# Mutating a nanobody against a Spirochaetales stress responsive protein

The target is a stress responsive protein from Spirochaetales: MISHNVFFELKNDSEEAVSKLISECHKYLKPIEGIIYFIAGSMHEEHDRDVNVRDYHVATHVTFRNQEAHDKYQIHPLHNEFAERNKDNWKSVRVFDWLPDYNC

The starting nanobody, numbered sequentially along its chain: DVQLVESGGGLVHPGGSLRLSCAASGRTSGISIMGWFRQAPGKDREFVAAIRLSNGAPYYADSVQGRFTISRDNDKNSVYLQMNSLKPEDTAVYYCAAHLSYYKGDRPLPQNYWGRGTQVTVSS

The two are predicted to dock like this:
């Protein structure tokens, strides 16, 4: 099982642009096979402690069954279409991949 | 930029074999996955096979499992699809694909690249 988390900082960060990117995640990424759990949303602006990372606008969380599901997702035509449609508004993109511990 | 060039397509009889090649050129360091998709007339492009370049782990669509074998040659930046026991339903344009992700400063450049395609026709 692989947890795939992506944090998008936008050039145009209007409410409309944030909502658009979230809807694009649901349209192009969510339907890709092999995803166990998918969620996308906006930064929670009311959490502003020093340890909070606040230099992003949209996050996605994707849990994959295994490495094969992740690799097929990355090369999938829908994933490519998502990136091609949206990358011009990305100021930065940070990816955090980690292995859930389910032996406890 | 990355360029992908397919070769090895053609016309074969049912039960025959073909070997497709895809050579990658340009900025190839950082390609993580290469693979093959196919598109029959009037249908969507569908997954056929992929290989993770770091360890050679192959993946196959159920429809080709046991008949097709994907392999890599990292020295030539190439992947190959050995297609055996070909059926009329394997008739399609076969596209090579590659996934590359790298940063230019903080700007991500996650891109899939596609070749021009090579025709495979299986008919009597």
């Amino acid at each position: 099982m692989i947890s795939h988390n992506v944090f998008f900082e936008l050039k145009n960060d209007s409410e409309e642009a944030v909502s658009k990117l979230i809807s694009e995640c649901h349209k192009y990424l969510k339907p890709i096979e092999g995803i166990i759990y998918f969620i996308a949303g906006s930064m929670h602006e009311e959490h502003d402690r020093d340890v909070n990372v606040r230099d992003y606008h949209v996050a996605t969380h994707v849990t994959f069954r295994n490495q094969e599901a992740h690799d097929k997702y990355q090369i999938h035509p829908l994933h490519n279409e998502f990136a091609e449609r949206n990358k011009d508004n990305w100021k930065s993109v940070r990816v955090f991949d980690w292995l859930p511990d389910y032996n406890c | 930029d990355v360029q992908l060039v397919e070769s090895g397509g053609g016309l074969v009889h049912p039960g025959g074999s073909l070997r497709l090649s895809c050579a990658a050129s340009g900025r190839t360091s950082g390609i993580s996955i290469m693979g093959w998709f196919r598109q029959a007339p009037g249908k969507d492009r569908e997954f056929v096979a992929a290989i993770r370049l770091s360890n050679g782990a192959p993946y196959y669509a159920d429809s080709v499992q046991g008949r097709f074998t994907i392999s890599r040659d990292n020295d030539k930046n190439s992947v190959y699809l050995q297609m055996n026991s070909l059926k009329p339903e394997d008739t399609a344009v076969y596209y090579c694909a590659a996934h590359l992700s790298y940063y230019k400063g903080d700007r991500p450049l996650p891109q899939n690249y596609w070749g021009r395609g090579t025709q495979v026709t299986v008919s009597s």

All structures and outcomes here are computed predictions, and none has been tested by experiment.

## Y59D

The starting binder has no reliable pose, so no contacts can be assigned to its CDR2 residue Y59. Should I prioritize Y59D when choosing which binders to make?

Prediction: No, deprioritize it; binding is expected to fall. The pose remains uncertain with aspartate, so contacts cannot explain the drop. The starting design stays the running best.

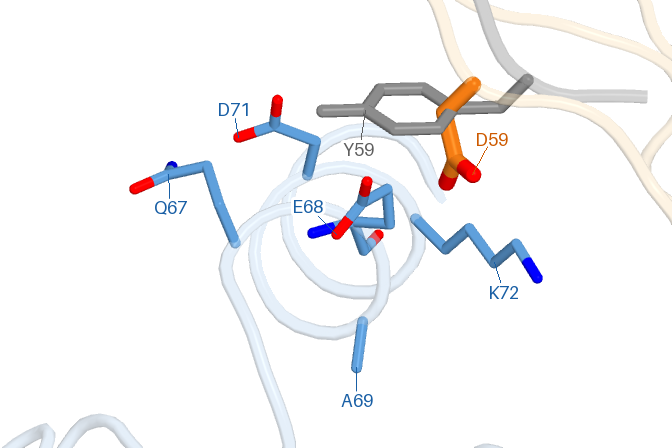
Y59D with target Q67, E68, A69, D71 and K72; in close-ups the old side chain is gray, the new one orange and target residues blue. In every panel, a dashed line is a polar contact in that particular model; some don't hold up in repeat predictions, and the text doesn't count them.

## P110F

The binder's P110 lies in CDR3, also without dependable contacts. Is the effect of P110F on interface affinity enhancing, neutral or detrimental?

Prediction: Enhancing. The binder now adopts a defined pose, with F110 resting against target V93. A large aromatic side chain probably provides a hydrophobic anchor on this strand. P110F is carried forward.

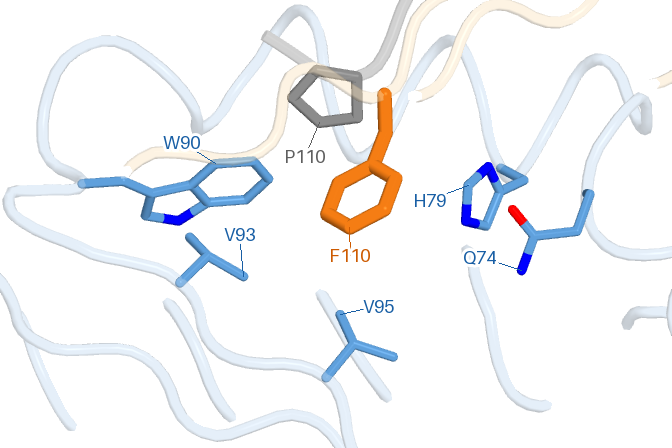
P110F with target Q74, H79, W90, V93 and V95.

## Q111G

In the running best, CDR3 residue Q111 only grazes target N80, E84 and K87. Is Q111G a neutral change as far as binding goes?

Prediction: No, it is highly beneficial, and the mutation is kept. G111 makes no lasting contact, but the interface rearranges. Binder R107 and P108 settle against target K91 and S92, and binder K104 approaches the like-charged target K11. Binder A97 and H99 leave target I75, and H99 loses a hydrogen bond to target Q74. Glycine's flexibility may let CDR3 turn toward the target strand.

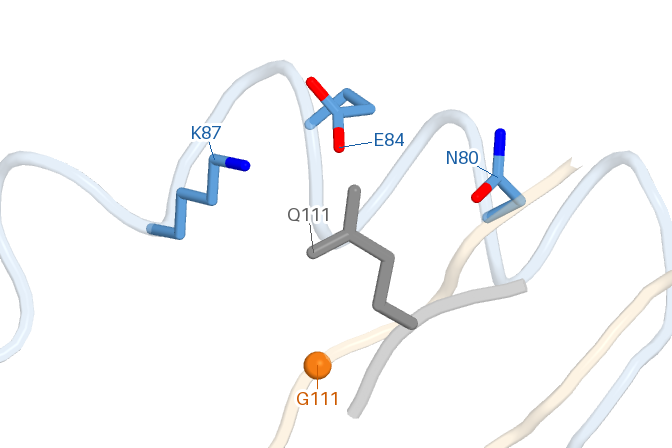
Q111G with target N80, E84 and K87.

## P108G

P108 in CDR3 lies against target S92 and shares a backbone-to-backbone hydrogen bond with target V93. Does P108G weaken the interaction between binder and target?

Prediction: Yes, it weakens it greatly, so proline stays. G108 has no persistent contact, binder L109 leaves target W90 and S92, and binder A97 and N112 engage target I75. Proline's rigid ring probably holds the loop in shape to pair with the strand.

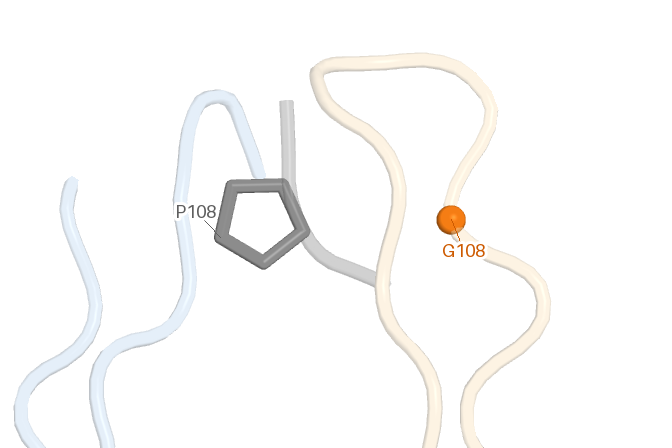
P108G, with the old binder superimposed on the new pose and no target residue near enough to draw.

## S101Y

The binder's S101, in CDR3, has no consistent partner on the target. Does S101Y deserve priority among binders to make?

Prediction: No; modelled binding falls sharply, and serine stays. Y101 merely brushes target Q74 and V95. Binder P108 loses its backbone bond to target V93, while binder A97 and H99 return to target I75. The bulky ring seems to displace the loop while gaining little itself.

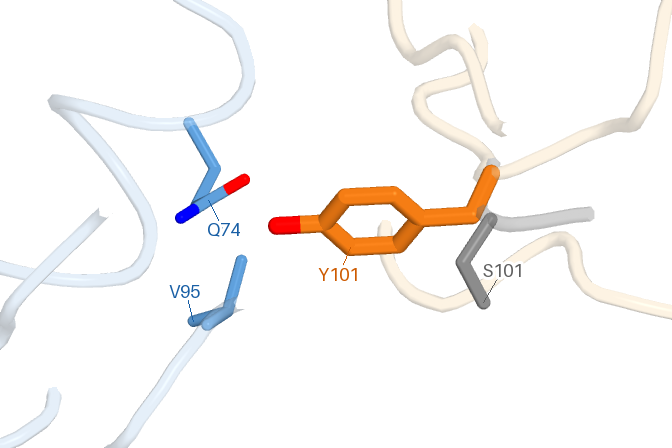
S101Y with target Q74 and V95.

## R107H

R107 in CDR3 forms a salt bridge with target E9 and leans on target K91 despite their shared positive charge. How does R107H affect affinity: is it enhancing, neutral or detrimental?

Prediction: Strongly detrimental, so the running best stands. H107 only skims target K11. The salt bridge disappears, as do binder P108's bond to target V93 and binder L109's contact with target S92. Histidine, shorter and mostly uncharged, probably cannot secure the loop as arginine does.

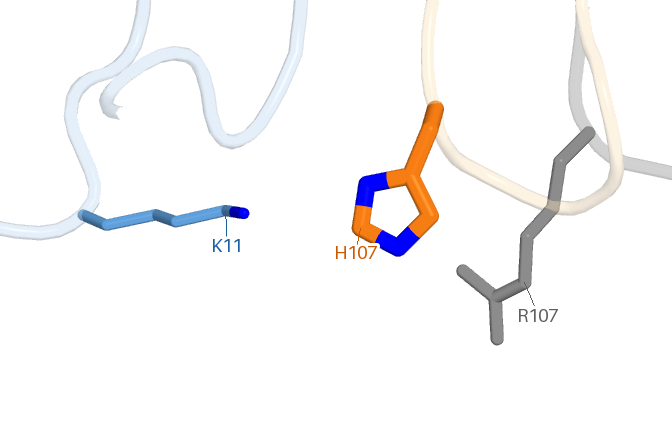
R107H with target K11, the old binder superimposed on the new pose.

## Y59F + A98S

Y59 in CDR2 now sits against target E68 and D71 and hydrogen-bonds to D71, while A98 in CDR3 grazes target I75. Is Y59F + A98S neutral for binding?

Prediction: No, it is highly detrimental, and neither mutation is kept. F59 touches target E68, D71 and K72 but lacks the hydroxyl for the hydrogen bond. S98 still grazes target I75, and binder L109 leaves target W90. The lost bond is a plausible cause, although the two mutations cannot be separated.

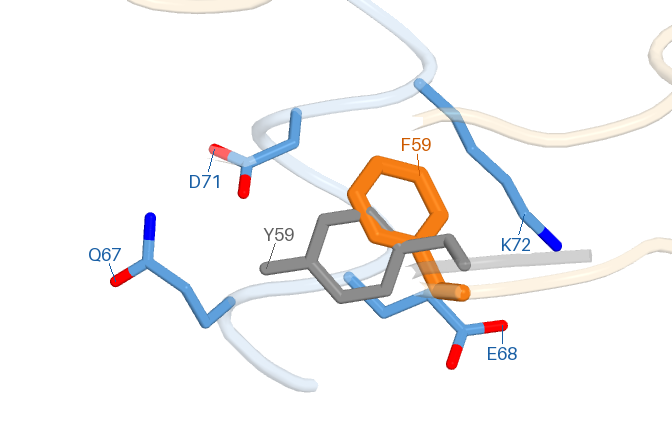
Y59F with target Q67, E68, D71 and K72.

## H99N + P108I

In CDR3, H99 rests on target Q74 and hydrogen-bonds to its backbone, while P108 contacts target S92 and bonds to target V93. Does H99N + P108I weaken the interaction?

Prediction: Yes, severely, and the candidate is dropped. N99 keeps the histidine's contacts and adds a hydrogen bond to target Q74, but I108 scarcely reaches target V93. Loss of the strand pairing is the likelier culprit, given P108G, though H99N may contribute.

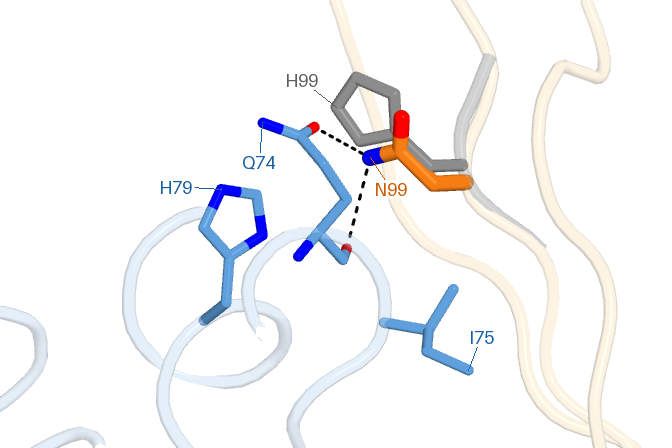
H99N with target Q74, I75 and H79.

## P58T + L100V

Neither P58 in CDR2 nor L100 in CDR3 touches the target consistently. Should I prioritize making P58T + L100V?

Prediction: No, deprioritize it; expected binding drops steeply. The new residues make no lasting contacts either. Yet binder R107 and P108 lose their packing against target K91 and S92, while binder A97 and N112 engage target I75. An indirect change in loop shape seems likely, and either mutation could be responsible.

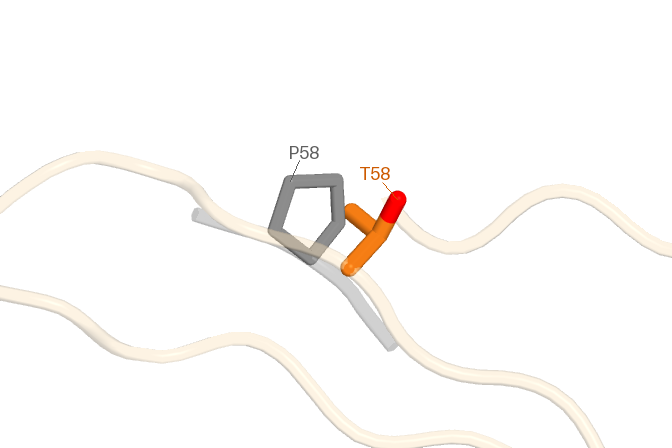
P58T, with no target residue near enough to draw.

## Y59D in the P110F + Q111G background

In the running best, Y59 contacts target E68 and D71 and donates a hydrogen bond to D71. Is Y59D enhancing, neutral or detrimental for affinity in this setting?

Prediction: Strongly detrimental, so tyrosine stays. The binder no longer has a reliable pose. Aspartate removes the ring and would put a negative charge beside acidic target residues, so lost packing and repulsion are both plausible.

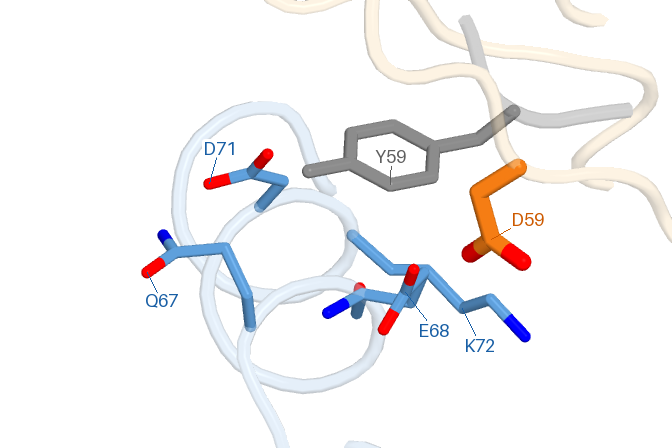
Y59D with target Q67, E68, D71 and K72.

## R107Y

Binder R107 pairs its charge with target E9 and lies along target K91. Is the aromatic replacement R107Y neutral as far as binding goes?

Prediction: No, it is very detrimental, and arginine stays. Y107 rests against target K11 instead. Binder P108 loses its bond to target V93, and binder L109 leaves target W90. As with histidine, a ring appears to be a poor substitute for a long, flexible, positive side chain.

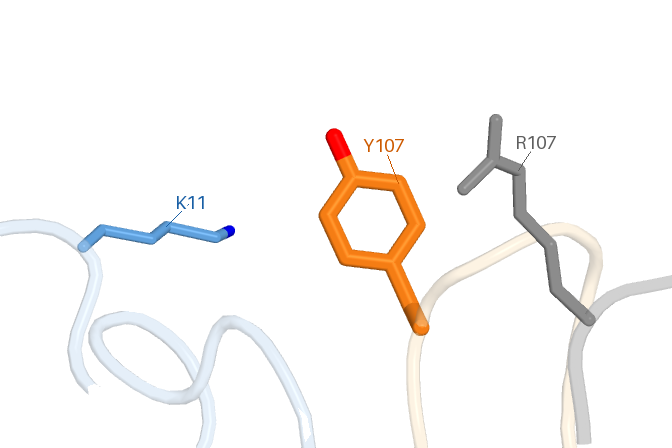
R107Y with target K11, the old binder superimposed on the new pose.

## Y59W + P108L

Binder Y59 engages E68 and D71 on a target helix, and binder P108 engages S92 and V93 on a target strand. Does Y59W + P108L loosen the interaction?

Prediction: Yes, greatly, and neither mutation is kept. The pose shifts. W59 touches target D71 and K72, and L108 touches target V93, but neither retains its predecessor's hydrogen bond. Binder F47 also leaves target K72. Extra bulk apparently cannot replace those bonds, although each mutation's share is unknown.

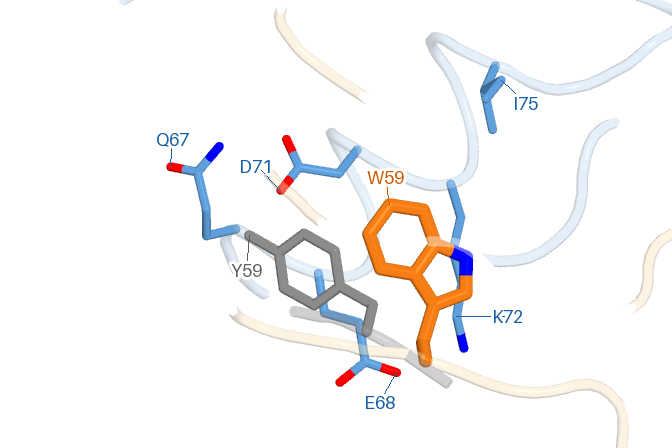
Y59W with target Q67, E68, D71, K72 and I75.

## N112G

N112 in CDR3 hydrogen-bonds to target H79 and to the backbone of target Q74, and it sits against target N80. Should N112G be a priority to make?

Prediction: No; computed binding falls, so asparagine stays. G112 only brushes target N80, and binder R107 comes near the like-charged target K11. Losing the asparagine's hydrogen bonds is the simplest explanation.

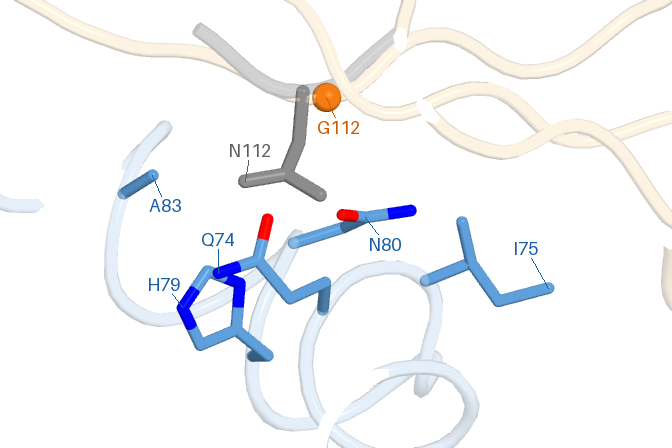
N112G with target Q74, I75, H79, N80 and A83.

## H99R

Binder H99 nestles against target Q74 and bonds to its backbone. Would you classify H99R as enhancing, neutral or detrimental for affinity?

Prediction: Strongly detrimental, and histidine stays. No dependable pose remains, so there are no new contacts to interpret. Arginine may be too long for a spot where the compact histidine and asparagine both make hydrogen bonds.

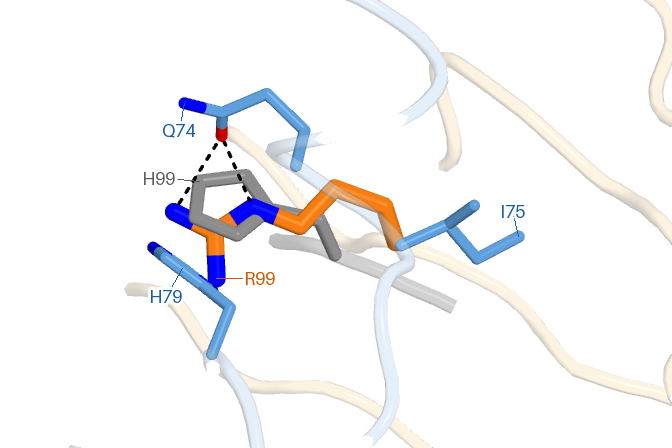
H99R with target Q74, I75 and H79.

## I33V + F110P

I33 in CDR1 touches target D71 and I75, while F110 in CDR3 now lies against target H79, W90 and V93. Is I33V + F110P, which restores the original proline, neutral for binding?

Prediction: No, it is detrimental, and the running best stands. V33 keeps the isoleucine's partners. P110 retains target W90 and V93 but loses H79, and binder P108 loses its hold on target S92 and V93. The earlier gain from P110F suggests that removing phenylalanine is the main cost.

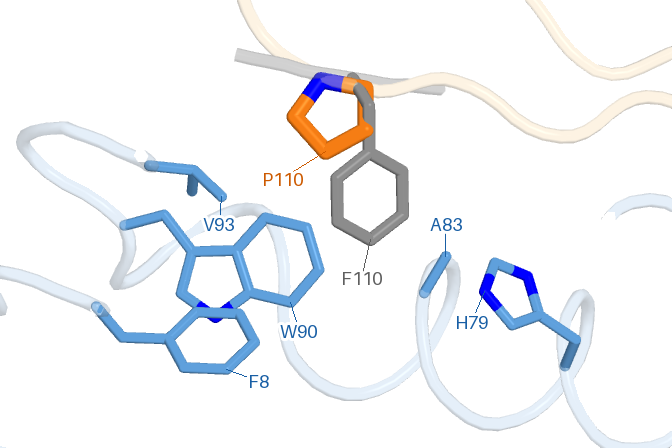
F110P with target F8, H79, A83, W90 and V93.

## I33V + L100A

Binder I33 rests on target D71 and I75, whereas binder L100 has no regular target contact. Does shortening both side chains with I33V + L100A weaken the interaction?

Prediction: No, the modelled interaction tightens, and both mutations are kept. V33 holds the same partners, and A100 still has none. Binder H99 gains a hydrogen bond to target Q74, but that bond also appears in poorer candidates. The contacts therefore do not clearly explain the gain, and neither mutation can be credited alone.

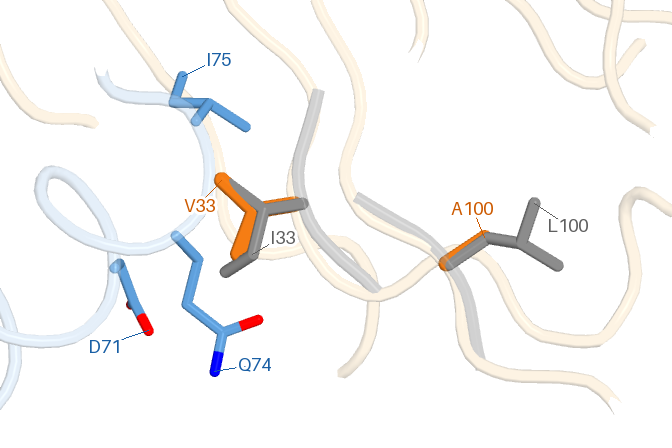
I33V + L100A with target D71, Q74 and I75.

## The resulting design

The best design overall carries I33V + L100A + P110F + Q111G. It has a confidently modelled interface and is predicted to bind far better than the starting nanobody.

Its sequence: DVQLVESGGGLVHPGGSLRLSCAASGRTSGISVMGWFRQAPGKDREFVAAIRLSNGAPYYADSVQGRFTISRDNDKNSVYLQMNSLKPEDTAVYYCAAHASYYKGDRPLFGNYWGRGTQVTVSS

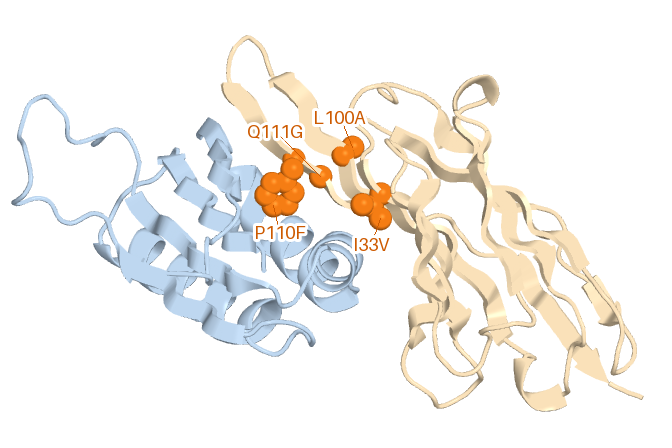
The whole final complex, with the target pale blue, the binder pale orange and side chains that differ from the start as orange spheres.

## What this target wants from a binder

The predictions favor a CDR3 that lies along target W90 to V93. On the binder, this means a long positive side chain at 107, proline at 108 for backbone pairing, hydrophobic L109, an aromatic anchor at 110 and glycine at 111. R107's salt bridge to target E9 is not seen in the final interface, so its reach and packing may matter as much as its charge.

Along the target's helices, the predictions favor tyrosine at binder position 59, offering both a ring and a hydroxyl to target D71. They also favor compact hydrogen-bonding residues, binder H99 and N112, facing target Q74 and H79. Valine at binder position 33 covers target D71 and I75 and is favored together with alanine at 100.

Binder R52 adds a salt bridge to target D71, and the framework aromatics F37, F47 and W114 cover target K72, I75, P77 and N80, although no candidate tests these positions.

The predictions disfavor an acid at binder position 59, arginine at 99, tyrosine at 101, rings at 107 and glycine at 108 or 112. Even positions without target contacts call for care, because changes there can draw CDR3 away from the target strand, and new contacts with target I75 do not appear to make up for that loss.